The target was a ProQ/FINO family protein from Halorhodospira.

Target sequence: MTSNKQIRREQQREQIKAARQWLAERFPAVFDEGGIPLAIGAHQQAHDAAAADPEAPPHWAIQTAFRRWVNHPRYWEGLAAKRTRRNLDGSEAGEVTDEQAKRAVKQLKEHRRQQAAKRKQQGGQQQSSEKTHQATEKVGRTGRPVLTLKGKRRQRRQGDGTQ

Starting nanobody, numbered sequentially along its chain: QVKLEESGGGSVQTGGSLRLTCAASGRPLYFFNMGWFRQAPGKEREFVSGINSDGSGTGYADSVKGRFTISRDNAKNTVDLQMNSLKPEDTAIYYCAAKDMLNLEWKEKSFAYWGQGTQVTVSS

A model of the two together, with the target as the first chain:
Amino acid sequence: MTSNKQIRREQQREQIKAARQWLAERFPAVFDEGGIPLAIGAHQQAHDAAAADPEAPPHWAIQTAFRRWVNHPRYWEGLAAKRTRRNLDGSEAGEVTDEQAKRAVKQLKEHRRQQAAKRKQQGGQQQSSEKTHQATEKVGRTGRPVLTLKGKRRQRRQGDGTQ
Amino acid sequence: QVKLEESGGGSVQTGGSLRLTCAASGRPLYFFNMGWFRQAPGKEREFVSGINSDGSGTGYADSVKGRFTISRDNAKNTVDLQMNSLKPEDTAIYYCAAKDMLNLEWKEKSFAYWGQGTQVTVSS
């Protein structure tokens, strides 16, 4: 018995998956195994290409797939290694600065800590009756944050907009 | 390419609240990380709050933490700053600023687009 909400969620997942595939097919030089830093403005390159392609997925799905790609640990590893930034066509588009690489290293370390804690908690509780949710707080810098909440979970619903 | 316009400024007594709105035109804000800065008379412009392009990450200067809340509505192409428990030292011109979503630096210099500012005055 699948609810209407569950059907919509599954349809959205399929649209995001199609958008990820579209990005890889359209821009194979950079959307393959990951780890290639993208040009400043690369998201605009993707959306301009979609506007010119009548078969492109919806813009919201492309935006979501793009954001997930650049917020993945594999992508942060590319920033941390200071690999050359590339336009979506694969051409060189500048460098990752030392400050950007340093922030990516911090983000990777926090992510690995959260994943290690999650594995220990799940492994230690797998034989028992229930899974424990891993409540992981995002890490940010006081005064000059790097896009993370400090301390606790924030209750901002959909303040960042719509799909 | 993107134009930013702040609104919602004004005068309020200590302890009061204001909600600032930054409206963007020209390009969708979901391509940008957004920040609020402020400049009090005779002082340098300082970071107040920031929010990443999808709203999943936010940050605050220590002086406003717990009192200010940043949010964004990408469908309306706006970013808001809810300011509660206002103090006289919050008196300043507040600026909305935008930078590329892939730029992880939050220094003033990293922001390419700026609004004209809106005045907030908090009286004793």

All structures and outcomes here were computational predictions, and no affinity was measured.

## Candidate 1: R27->G

The mutation R27->G removed a CDR1 side chain that had hydrogen-bonded to target Q44. The modelled interaction became stronger, and this candidate became the current lead.

G27 made no consistent contact, but the binder shifted. Its F31 gained packing against target F66, its F32 met target H43, and its S53 hydrogen-bonded to target R67, while its L102 left target L38. A small, flexible glycine may have let neighboring residues settle more favorably.

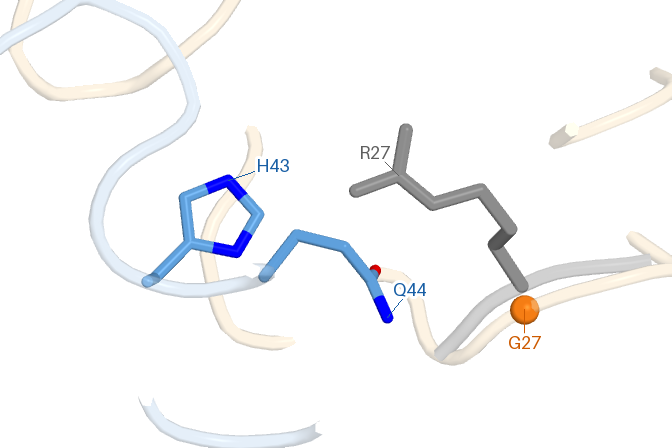
R27->G is shown with the old side chain in gray, the new residue in orange, and target H43 and Q44 in blue. Here and below, any dashes link polar atoms that lie close in one sampled model; the text follows the consensus of the predictions, so the two can differ.

## Candidate 2: F31->D

In CDR1, F31->D replaced a ring that lay against target H43, Q63 and F66 with a short acidic group. The modelled interaction weakened sharply, and the mutation was dropped.

The binder could no longer be placed reliably. Aspartate probably sacrificed nonpolar packing while putting a charge where shedding water would be costly.

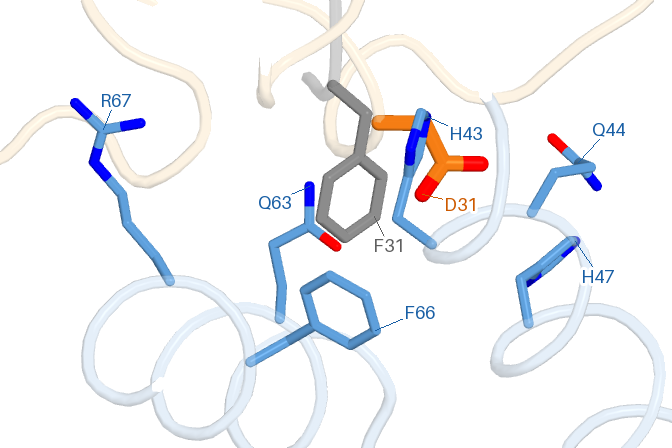
F31->D is shown among target H43, Q44, H47, Q63, F66 and R67.

## Candidate 3: F31->S

With F31->S, the same binder ring beside target H43, Q63 and F66 gave way to a small, neutral, polar residue. The result was a far weaker modelled interaction, so the current lead stood.

No dependable pose emerged. Because serine is uncharged, loss of the large hydrophobic ring was the simplest explanation for both replacements.

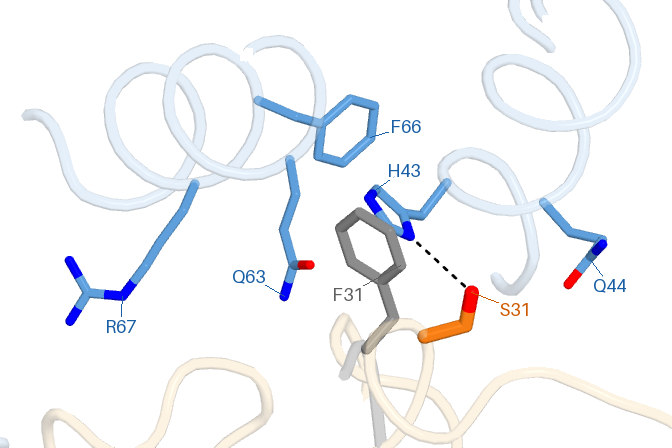
F31->S appears beside target H43, Q44, Q63, F66 and R67.

## Candidate 4: S53->D and W106->F

This candidate combined S53->D in CDR2 with W106->F in CDR3. The serine had hydrogen-bonded to target R67, and the tryptophan had rested on target L147. Together the mutations strengthened the modelled interaction, and both joined G27 in the current lead.

Binder D53 packed against target R67 and formed a salt bridge with it, while binder F106 lay along target L147, T148 and L149. In the shifted pose, the binder's framework residues F37 and F47 also reached that loop, although its M101 lost target R67. Charge pairing and broader loop packing were both plausible contributors, but neither mutation was tested alone.

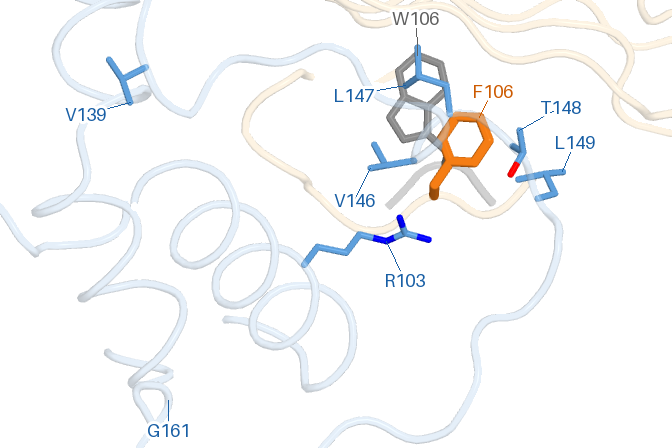
W106->F is shown with target residues including R103, V146, L147, T148 and L149.

## Candidate 5: L104->K

L104->K put a positive charge at a CDR3 position that had nestled among target L79, Q100, R103 and A104. The modelled interaction became much weaker, and leucine was retained.

The resulting pose was too uncertain to assign contacts. Lysine probably suited neither the nonpolar surface of target L79 and A104 nor the like charge of target R103.

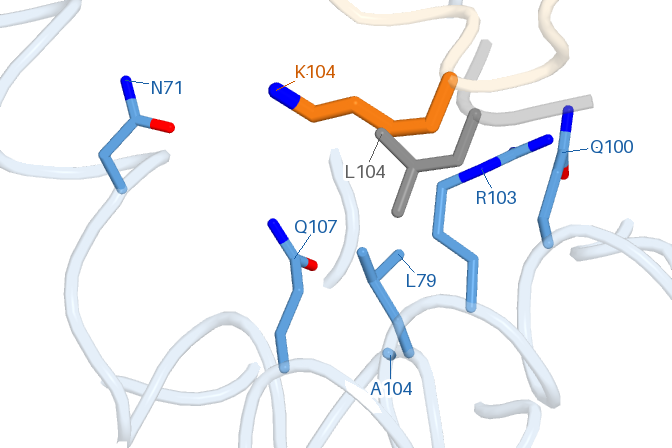
L104->K is drawn near target N71, L79, Q100, R103, A104 and Q107.

## Candidate 6: F31->D

F31->D was now applied to the updated lead, where the CDR1 ring still touched target H43, Q63 and F66. A large weakening of the modelled interaction followed, and F31 stayed.

Again there was no reliable placement, suggesting that the mutations in the other loops had not relieved the dependence on this ring.

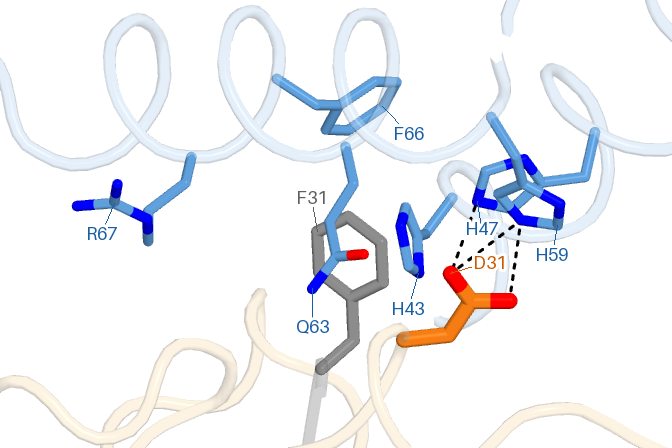
F31->D is shown against target H43, H47, H59, Q63, F66 and R67.

## Candidate 7: L102->I

In CDR3, L102->I altered a residue that packed against target F66 and V70 and made a backbone hydrogen bond to target R85. The modelled interaction came out far weaker, leaving the current lead in place.

Without a trustworthy pose, contacts could not explain the loss. Isoleucine matches leucine in size and nonpolar character but branches nearer the backbone, so the site or the loop may have required leucine's shape.

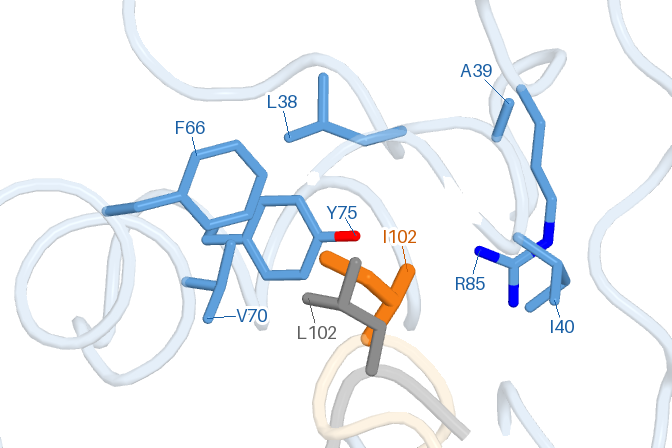
L102->I appears with target residues including I40, F66, V70 and R85.

## Candidate 8: T58->N and F106->Q

T58->N in CDR2 was paired with F106->Q in CDR3. The threonine had only grazed target R144, P145 and L147, whereas the phenylalanine had packed along target L147, T148 and L149. The modelled interaction was essentially unchanged, and neither mutation was kept.

Binder N58 brushed target V146, and binder Q106 lay against target R103. As the pose moved, the binder's M101 gained target V70 and its F111 gained target L147. These contacts may have compensated for the missing ring, which appeared dispensable in this combination.

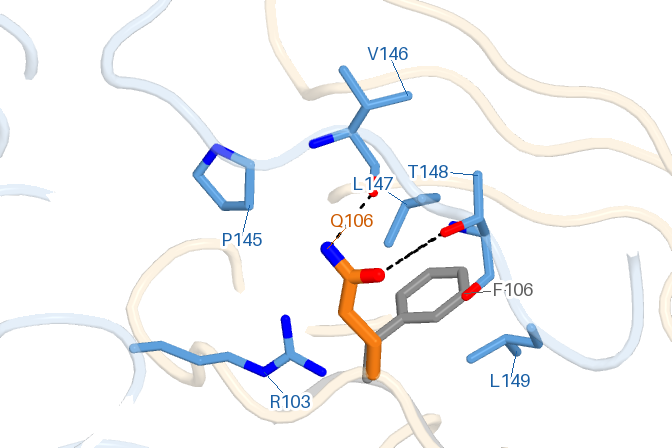
F106->Q is drawn with target R103 and the stretch from P145 to L149.

## Candidate 9: F31->L and E105->P

Here F31->L changed the CDR1 contact with target H43, Q63 and F66. Alongside it, E105->P replaced a CDR3 glutamate that hydrogen-bonded to target T97 and touched target E99 and Q100. The pair greatly weakened the modelled interaction and was discarded.

No clear binding arrangement was predicted. Leucine may have been a poor substitute for a flat ring, or proline may have distorted CDR3 while removing a hydrogen bond. The two effects could not be separated.

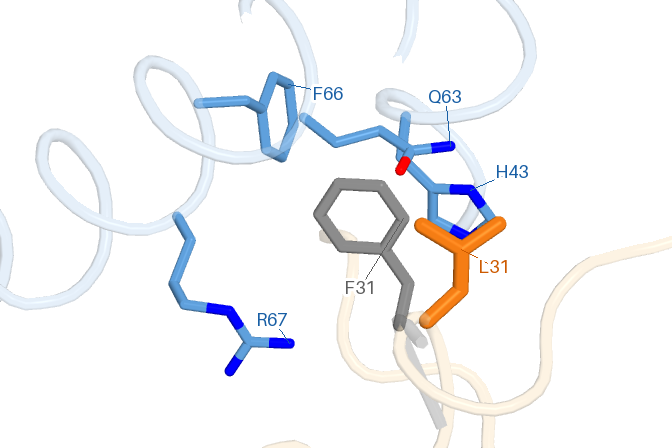
F31->L is laid onto the earlier design's pose beside target H43, Q63, F66 and R67.

## Candidate 10: L102->R

L102->R introduced a long, charged side chain where the binder's leucine contacted target F66 and V70 and, through its backbone, target R85. This made the modelled interaction much weaker, and the current lead kept L102.

The complex could not be modelled with confidence. Like isoleucine, arginine probably fitted this nonpolar site poorly, with the added cost of burying a charge.

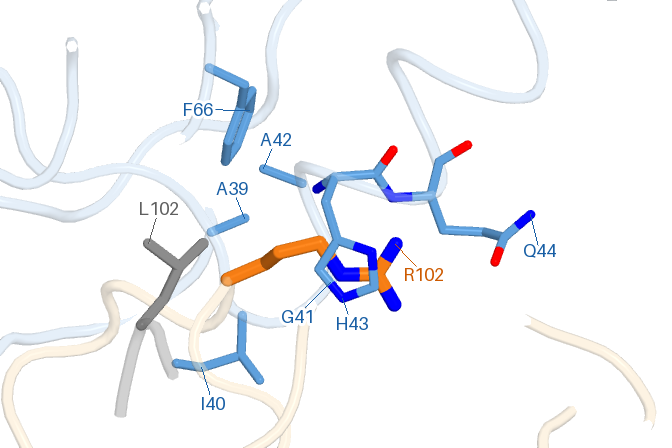
L102->R is overlaid on the earlier design's pose near target A39 through Q44 and F66.

## Candidate 11: T58->A

T58->A trimmed the CDR2 residue that lightly touched target R144, P145 and L147. The modelled interaction held about steady, and the mutation was not carried forward.

The pose shifted, with binder A58 just skimming target V146. As with asparagine, the position seemed too peripheral to matter much.

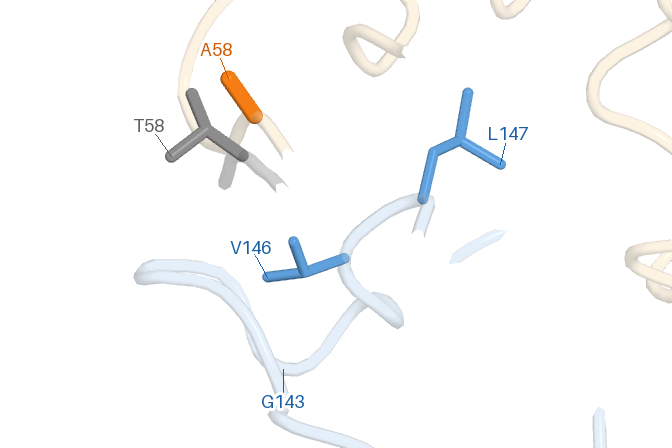
T58->A is shown near target G143, V146 and L147.

## Candidate 12: D54->I

In CDR2, D54->I removed a negative charge that sat close to another, on target E137. There was no appreciable change in the modelled interaction, so D54 remained.

Binder I54 packed against target R67, but the pose moved and binder E105 lost its hydrogen bond to target T97. Any benefit from new packing or reduced repulsion may have been offset by that rearrangement.

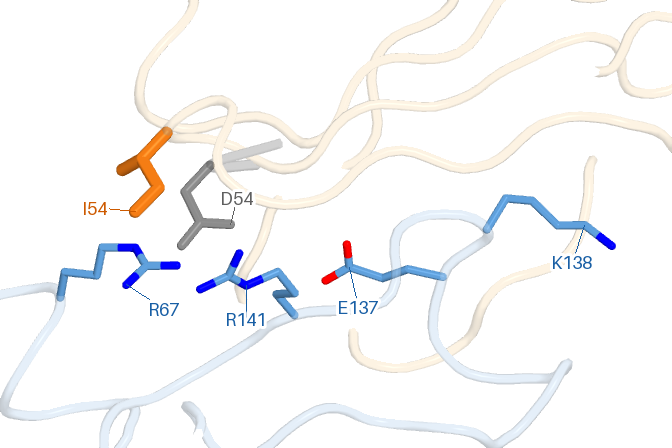
D54->I appears with target R67, E137, K138 and R141.

## Candidate 13: N103->L

N103->L exchanged a CDR3 amide, hydrogen-bonded to target Q100, for a nonpolar side chain of similar size. The modelled interaction grew stronger, and L103 joined G27, D53 and F106 in the current lead.

The leucine packed against target I40. In the adjusted pose, binder F31 traded target F66 for Q44 and H47, and binder D100 gained packing against target H43. Binder F32 left target H43, and binder L102 lost its hydrogen bond to target R85. Covering the hydrophobic target I40 plausibly outweighed the lost polar contacts.

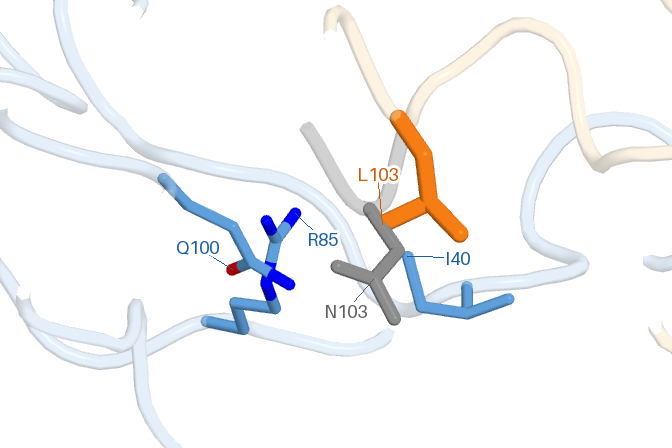
N103->L is drawn with target I40, R85 and Q100.

## Candidate 14: L104->K

L104->K was tried next to the binder's new L103, replacing a leucine that touched target L79, R103 and A104. The modelled interaction weakened greatly, and the mutation was set aside.

Binder K104 retained only the contact with target R103. The pose also moved, costing binder D53 its packing against target R67 and binder L102 its packing against target F66. This supported the inference that a nonpolar residue here helped seat CDR3.

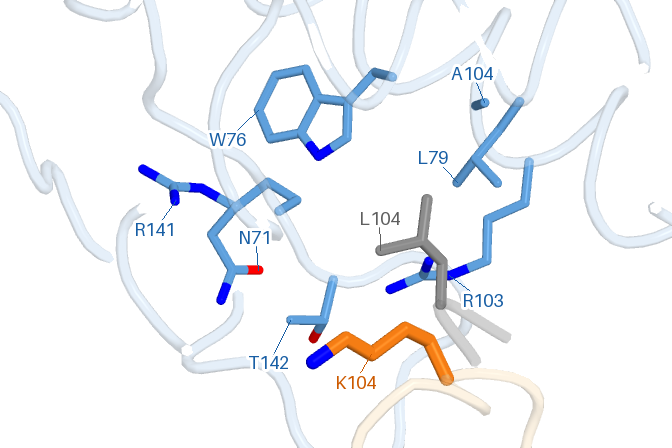
L104->K is shown among target residues including W76, L79, R103 and A104.

## Candidate 15: G27->R

G27->R restored the original CDR1 arginine in place of a glycine with no persistent target contact. Compared with the current lead, the modelled interaction was far weaker, so glycine stayed.

Binder R27 regained its hydrogen bond to target Q44 and packed against it. However, binder F31 lost its packing against target Q63, and binder D100 lost both its packing and its hydrogen bond to target H43. Arginine appeared to make its own contact at the expense of a better overall fit, consistent with the first candidate.

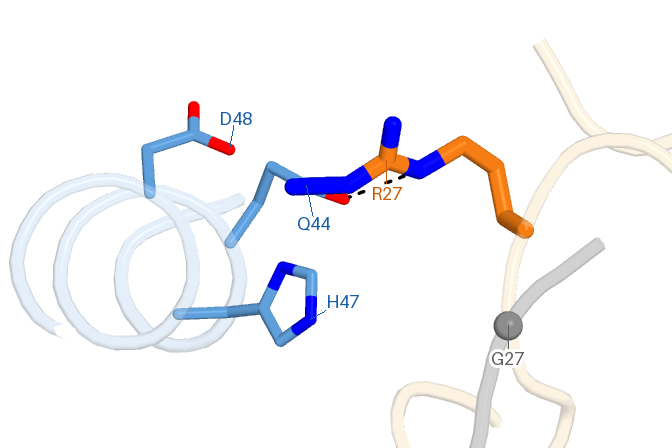
G27->R appears beside target Q44, H47 and D48.

## The resulting design

Candidate 13 was the best overall, carrying R27->G, S53->D, N103->L and W106->F. Its modelled interaction was far stronger than the starting design's, although confidence in the predicted interface was only moderate.

Final sequence: QVKLEESGGGSVQTGGSLRLTCAASGGPLYFFNMGWFRQAPGKEREFVSGINDDGSGTGYADSVKGRFTISRDNAKNTVDLQMNSLKPEDTAIYYCAAKDMLLLEFKEKSFAYWGQGTQVTVSS

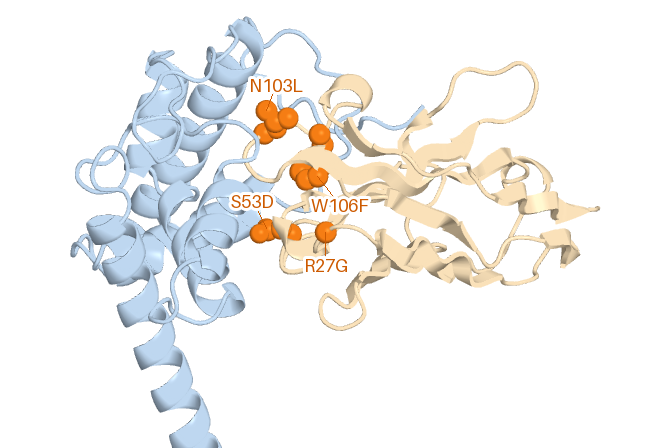
The whole final complex is shown with the target in pale blue, the binder in pale orange and the side chains that differ from the start as orange spheres.

## What the predictions favored

The predictions favored a hydrophobic run in CDR3: M101 against target H43, F66, R67 and V70; L102 against target I40, F66 and V70; L103 against target I40; and L104 against target L79, R103 and A104. In CDR1, they favored glycine at 27 and aromatic F31 against target H43, Q44, H47 and Q63.

Polar contacts surrounded this core. Binder D100 hydrogen-bonded to target H43 and the backbone of target G41, while salt bridges joined binder D53 to target R67 and binder K107 and K109 to target E99. No candidate isolated the contributions of these binder residues or of M101. Binder positions 54, 58 and 106 tolerated the alternatives tried.

The predictions argued against small polar or acidic residues at binder position 31, isoleucine or arginine at 102, lysine at 104, and arginine at 27, even with the hydrogen bond it offered.